The surface this binder covers is a long helix on the target, together with the loop that leads into it and the tail at the chain's far end, which lies alongside. The target is 2-amino-4-hydroxy-6-hydroxymethyldihydropteridine pyrophosphokinase from Spirochaeta thermophila, an enzyme of folate synthesis. Every structure and outcome below is computed: each verdict reports how a model sees the interface, and nothing here has been measured at the bench.

Target: MATTYIAVGSNRGDSLGIVGRLLSALRKRDPELRCASLYRSEPMYLRDQPDFLNTVIEFHTDLHPEALLRFLQELETNAGRNRAEEPRYGPRPLDLDILLYDDLLLTTPSLQIPHPRMQERLFVLVPLLELAPDLVDPRDGIPFRVKQEQAALHHPLHLEKIAPLV
Starting binder: SENSWMDKNKKKINKLMSKVPPKTRKELIKLAKKGKLDAKEVISMAKKAGIDPDEFIALILFAVMMAEEGGSGGSLFSLNQ

The predicted pose of the binder on its target:
Amino acid sequence: MATTYIAVGSNRGDSLGIVGRLLSALRKRDPELRCASLYRSEPMYLRDQPDFLNTVIEFHTDLHPEALLRFLQELETNAGRNRAEEPRYGPRPLDLDILLYDDLLLTTPSLQIPHPRMQERLFVLVPLLELAPDLVDPRDGIPFRVKQEQAALHHPLHLEKIAPLV
Amino acid sequence: SENSWMDKNKKKINKLMSKVPPKTRKELIKLAKKGKLDAKEVISMAKKAGIDPDEFIALILFAVMMAEEGGSGGSLFSLNQ
Repeated sequence: MATTYIAVGSNRGDSLGIVGRLLSALRKRDPELRCASLYRSEPMYLRDQPDFLNTVIEFHTDLHPEALLRFLQELETNAGRNRAEEPRYGPRPLDLDILLYDDLLLTTPSLQIPHPRMQERLFVLVPLLELAPDLVDPRDGIPFRVKQEQAALHHPLHLEKIAPLV
Repeated sequence: SENSWMDKNKKKINKLMSKVPPKTRKELIKLAKKGKLDAKEVISMAKKAGIDPDEFIALILFAVMMAEEGGSGGSLFSLNQ
């Protein structure tokens, strides 16, 4: 059984419904899953864009990386077919990314683990470190909290915590 | 750890539900039926009702999870108990 970290993003109007249904689906496979607080980012450059919701999930699974990717892609597709009759080909309301799969280093045409840009993204690092504050990047042995400091300098983003840990 | 995640949080959920005014529950159910449980809207609703927004969002997430696991056996929000 592998320990994985999955980034969750949603920027549609039913974002709490989407995240809640996602958590239910994942909990059916892993009753011990952990979810970080929800974070909201305000788009500092685009005043009329919807806010973005982000969190990270610690998910334990026997699925191999490629099977996990397919499972997550199925969940994304299902969220895009919500009950609000949204356009079939419009922006997807749910984004799921595999951040980490144990300490595995994997590069295939369809999948890169650790996620290649996670160290640049405060909306990933902040919730990730809420769950796992001592986590180390398997690519170079550097703690992710150090990478968070670098991301804050080079890729700043305003984040607001909007729910307690679940 | 003999209890499910839902059992572990049931007492917390029931306590939070007692803080939600009936008018606020009705409005929330309306948003849920439209597929419009937006975090910004929910935060605004909590503030108007004098409820801690973080606790309210947590309640909503738990209620959605309960509805998905219970099917049609309870309301989307067990706010009428």

The target's helix offers greasy side chains (L16, V19, L23) interspersed with positive ones (R21, R27). Beside it run the tail, from I162 to V166, and the loops around G13 and D14 and from E32 to C35. The binder is a small helical protein. Its fourth helix does most of the packing: I57, I60 and L61 sit on the target's L16, V64 and M65 lie further along near G20, and E69 forms a salt bridge with the target's R27. W5, on the first helix, packs on R27 and V166. The loop residues L37 and D38 make backbone hydrogen bonds to the target between G13 and L16.

Each candidate changes the best design so far, called the template.

**Candidate 1: L37G**

The first mutation, L37G, falls in the loop before the binder's third helix, and the modelled interface deteriorates. In the template, the backbone of L37 hydrogen-bonds to the target's D14, S15 and L16. With glycine, the loop is not placed reliably enough for its contacts to be read. Glycine is the most flexible residue, so a looser loop is a reasonable inference. The template stays as it was.

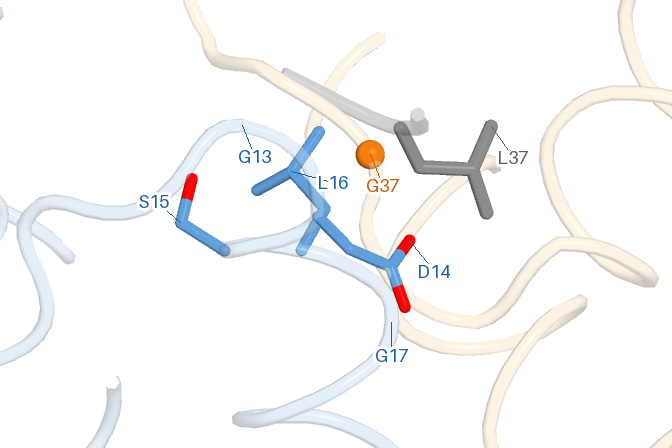
L37G beside the target's G13, D14, S15, L16 and G17, with the old side chain gray, the new one orange and the target's residues blue. Each close-up shows one of several predicted models, with close polar atoms joined by dashes; the description keeps to bonds found in a majority of the models.

**Candidate 2: K12R**

K12R changes a residue on the binder's first helix, and the candidate is predicted to bind more tightly. K12 has no lasting contact with the target, while R12 only grazes P164 in the target's tail. The positive charge is kept, and so slight a touch does not really explain the gain. R12 is carried forward.

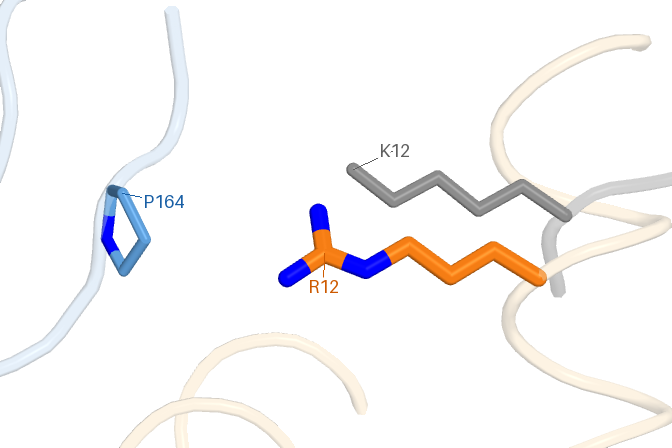
K12R on the binder's first helix, with the target's P164.

**Candidate 3: A58Q**

A58Q sits on the fourth helix, facing the target's tail, and the modelled interaction gets stronger. A58 makes only glancing contact with L165. The side chain of Q58 hydrogen-bonds to the backbone of P164 and also packs on that residue, while neighbouring D54 gives up its packing on I162. Probably the longer, polar side chain reaches a backbone group that alanine cannot. Q58 joins the template.

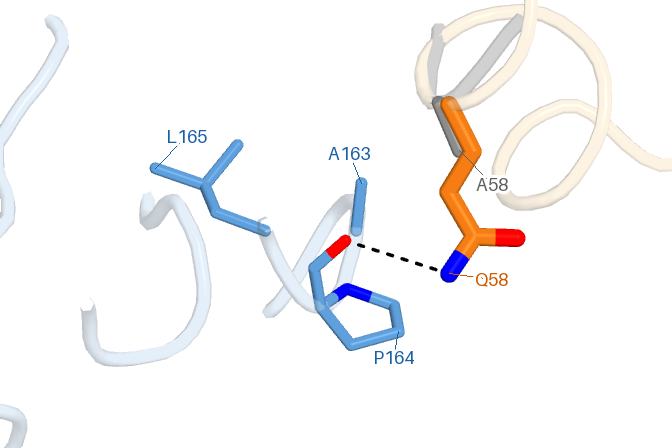
A58Q on the fourth helix, with the target's A163, P164 and L165.

**Candidate 4: M6Y**

M6Y replaces a first-helix residue next to W5, and predicted affinity is about level with the template's. Neither side chain has a steady contact with the target. Elsewhere, the backbone bond from L37 to G13 and the packing of K40 on D51 disappear, at no visible cost. The template keeps M6.

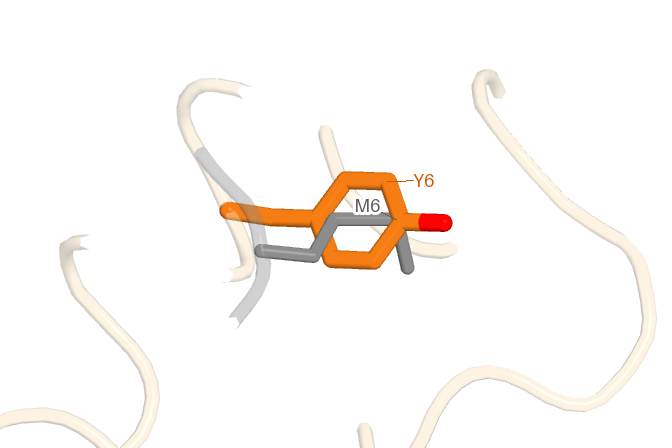
M6Y on the first helix, with no target residue close enough to be drawn.

**Candidate 5: L37S**

L37S returns to the loop before the third helix, and the modelled interface deteriorates badly. S37 keeps its backbone bonds to the target's D14 and L16 and packs on L16, but those to G13 and S15 are gone. K40 also loses D51, and M65 loses L23. Serine is smaller and more polar than leucine, yet the surviving bonds make so large a drop hard to explain. L37 stays in the template.

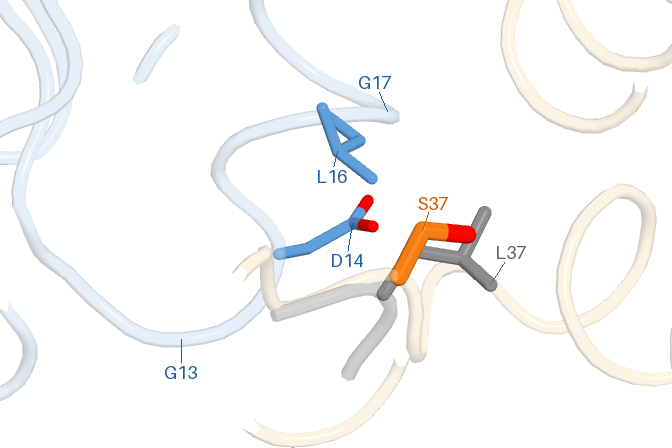
L37S in the binder's loop, with the target's G13, D14, L16 and G17.

**Candidate 6: L28I and D54S**

Two mutations arrive together: L28I on the second helix and D54S at the start of the fourth. The pair is predicted to be helpful. Residue 28 has no steady target contact before or after. Residue 54 lightly touches I162 and A163 as aspartate, and P164 as well when it is serine. Removing a negative charge beside a largely greasy stretch may help, but the two changes are never separated, so neither can claim the credit. Both enter the template.

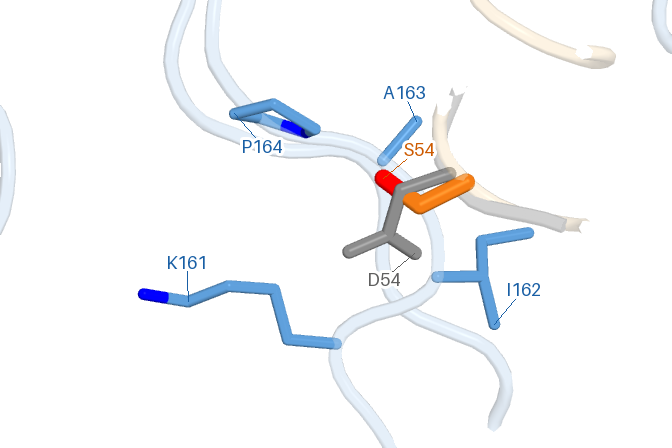
D54S at the start of the fourth helix, with the target's K161, I162, A163 and P164.

**Candidate 7: D38S**

D38S alters the residue just after L37, and predicted affinity is lower. D38 holds the target's G13 through a backbone-to-backbone hydrogen bond. S38 merely brushes G13, S15 and L16. I43 and I60 also lose their packing, on I162 and L16 respectively, though R12 gains V166. The lost bond and thinner greasy packing plausibly account for the decline. D38 remains.

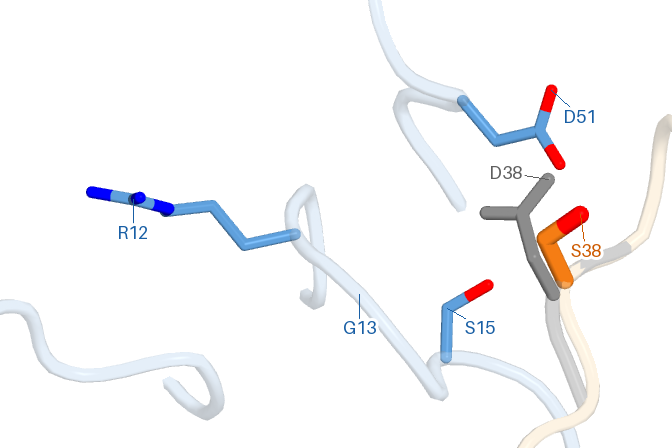
D38S in the binder's loop, with the target's R12, G13, S15 and D51.

**Candidate 8: M6Y**

M6Y is tried on the updated template, and it is predicted to be harmless, with no real change either way. As before, neither methionine nor tyrosine has a steady contact with the target, so there is little for the swap to alter. The template is unchanged.

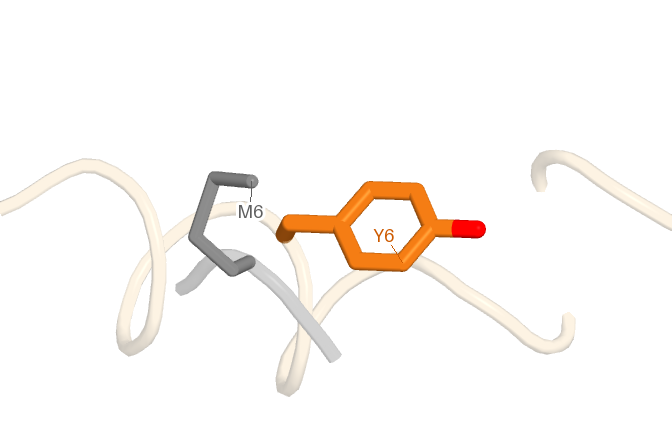
M6Y on the updated template, with no target residue close enough to be drawn.

**Candidate 9: E68I**

E68I lies near the end of the fourth helix, and the modelled interaction gets weaker. Both side chains pack on the target's R21 and S24. With isoleucine, E69 gains a hydrogen bond to S24, but V64 loses its packing on R21. The likely problem is a bulky greasy side chain set against a charged residue and a polar one. E68 stays.

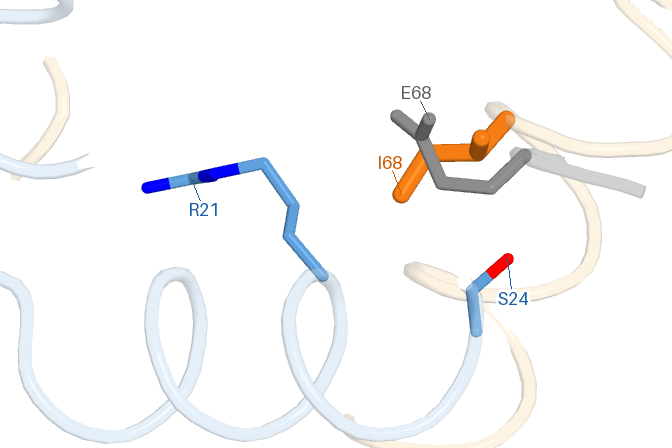
E68I near the end of the fourth helix, with the target's R21 and S24.

**Candidate 10: R12Q**

R12Q changes the arginine introduced earlier on the first helix, and predicted affinity holds steady. R12 only brushes the target's V166 here, and Q12 has no steady contact at all. I43 also loses I162. With so little touching at this position, losing the positive charge appears to cost nothing. The template keeps R12.

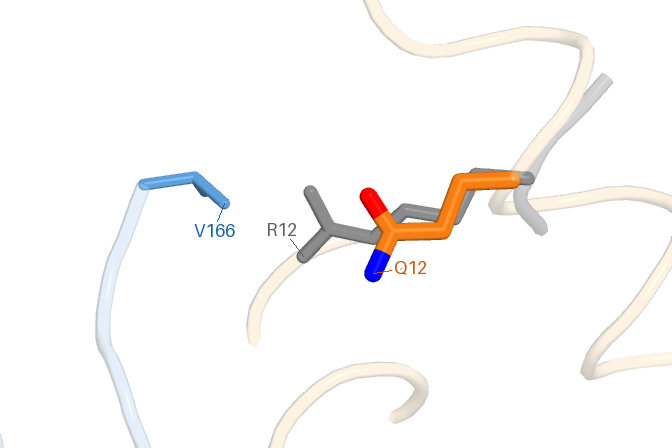
R12Q on the first helix, with the target's V166.

**Candidate 11: E68A**

E68A trims the same fourth-helix position to a small side chain, and the modelled interface is essentially unchanged. Where E68 packs on R21 and S24, A68 only grazes them, and I43 drops its contact with I162. The glutamate's charge therefore seems dispensable in the model, which leaves greasy bulk as the better explanation for isoleucine's poorer showing. The template retains E68.

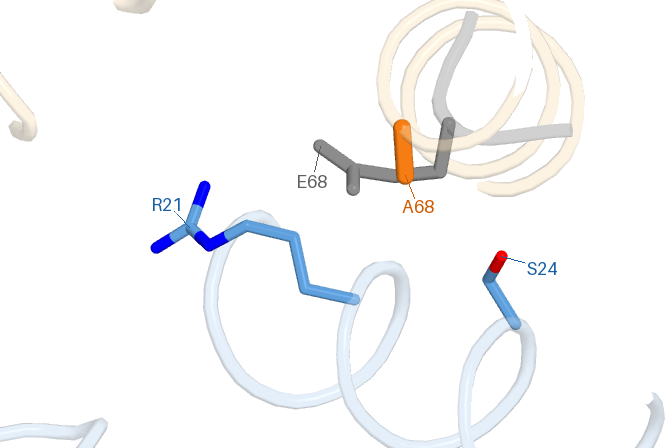
E68A near the end of the fourth helix, with the target's R21 and S24.

**Candidate 12: L37S**

L37S is tested again, now with I28 and S54 in the template, and this time the modelled interface improves. S37 keeps its backbone bonds to D14 and L16 and loses the one to S15; D38 loses its bond to G13. The larger shift is at W5, which leaves R27 to pack on L33 and R34, its side chain hydrogen-bonding to the backbone of C35. That new footing may explain the gain, though not why the same mutation fared so poorly before. S37 is carried forward.

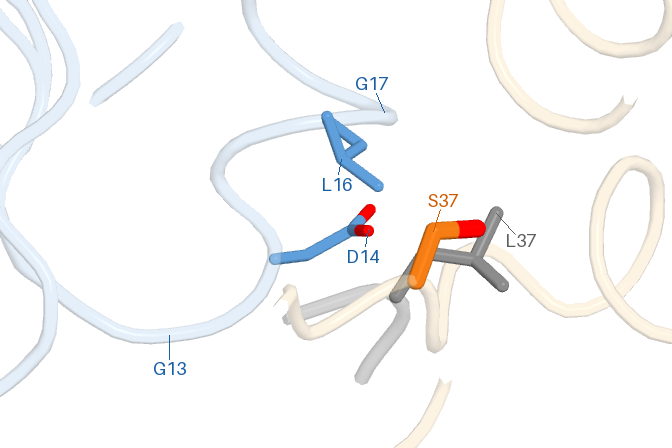
L37S on the updated template, with the target's G13, D14, L16 and G17.

**Candidate 13: M6Y**

M6Y meets the new template, and it is predicted to bind far more weakly. M6 now packs on the target's R27, a contact Y6 does not make. W5 swings back to R27, giving up L33, R34 and its bond to C35. Some packing appears elsewhere, from A39 on L53 and L61 on L16. Tyrosine's larger, more rigid ring may not fit beside the tryptophan's new position. M6 stays.

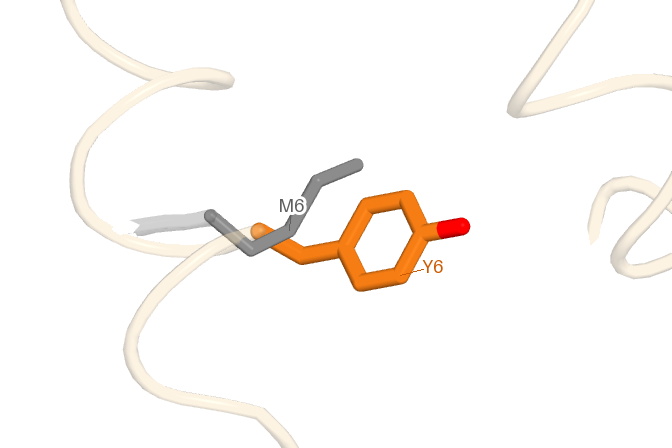
M6Y with the old binder laid onto the new pose, and no target residue close enough to be drawn.

**Candidate 14: I60A**

I60A shortens a side chain in the middle of the fourth helix, and the interface is predicted to weaken. I60 packs on the target's L16, whereas A60 scarcely reaches it, and F62 loses L165. Less greasy surface buried against L16 is the simplest reading. I60 is kept.

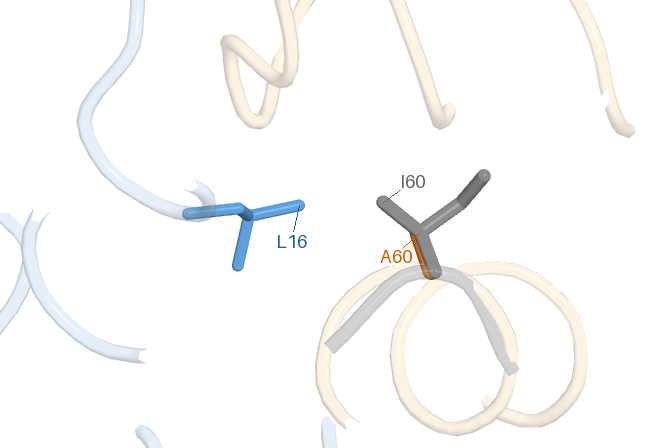
I60A on the fourth helix, with the target's L16.

**Candidate 15: S4T and L31V**

S4T, near the start of the chain, is paired with L31V on the second helix, and predicted affinity barely moves. Serine and threonine both touch E32 lightly, and residue 31 has no steady target contact in either form. Both changes are conservative, which fits the flat result. The template remains as it was.

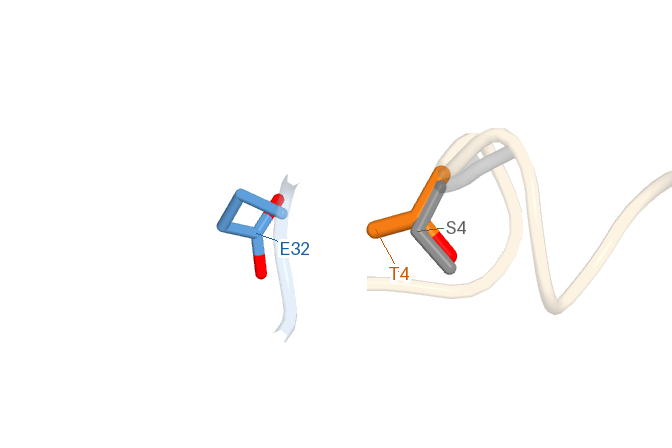
S4T near the start of the binder, with the target's E32.

**Candidate 16: D52K**

D52K reverses a charge in the loop before the fourth helix, and the mutation is predicted to be strongly harmful. Neither side chain has a steady target contact, so any effect must be indirect. W5 again returns to R27 and loses L33, R34 and C35. Why a change in this loop should accompany that move is not clear from the contacts. D52 stays.

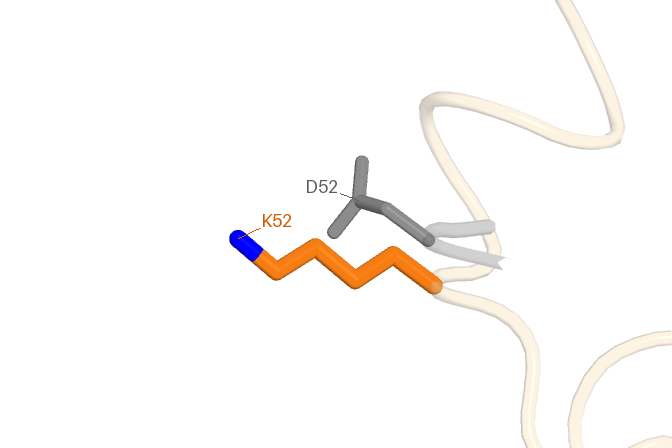
D52K in the loop before the fourth helix, with no target residue close enough to be drawn.

**The final design**

The best design is the template from candidate 12, carrying K12R, L28I, L37S, D54S and A58Q. Its predicted affinity is far higher than the starting design's.

Final binder: SENSWMDKNKKRINKLMSKVPPKTRKEIIKLAKKGKSDAKEVISMAKKAGIDPSEFIQLILFAVMMAEEGGSGGSLFSLNQ

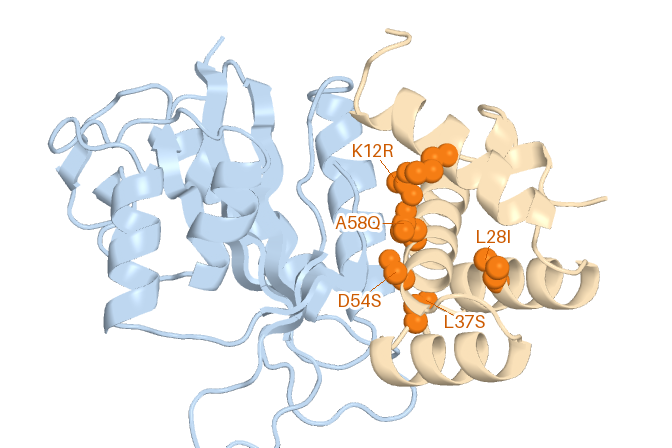
The whole final complex, with the target pale blue, the binder pale orange and the side chains that differ from the start shown as orange spheres.

**What this target wants from a binder**

The predictions favor a greasy fourth helix against the target's L16, V19, G20 and L23. I57, I60, L61, V64 and M65 fill that role; only I60 is tested, and cutting it to alanine weakens the modelled interface.

Along the target's tail, they favor side chains that can bond to exposed backbone. Q58 improves on alanine, and in the final model S54, N9 and R12 also form such bonds. The case for S54 is tied to L28I, and R12 does better than lysine but no better than glutamine.

W5 appears to matter most when it reaches L33, R34 and C35. It is never mutated, but both candidates that lose this footing fall far behind. Methionine at position 6 and aspartate at 52 are the safer choices alongside it.

In the loop, D38 is favored over serine. Position 37 depends on its surroundings: glycine does poorly, while serine is harmful in one template and helpful in a later one.

Near R21 and S24, glutamate or alanine is acceptable at position 68, and bulky isoleucine is best avoided. E69 keeps its salt bridge with R27 in the final model, a sensible pairing of opposite charges that remains untested.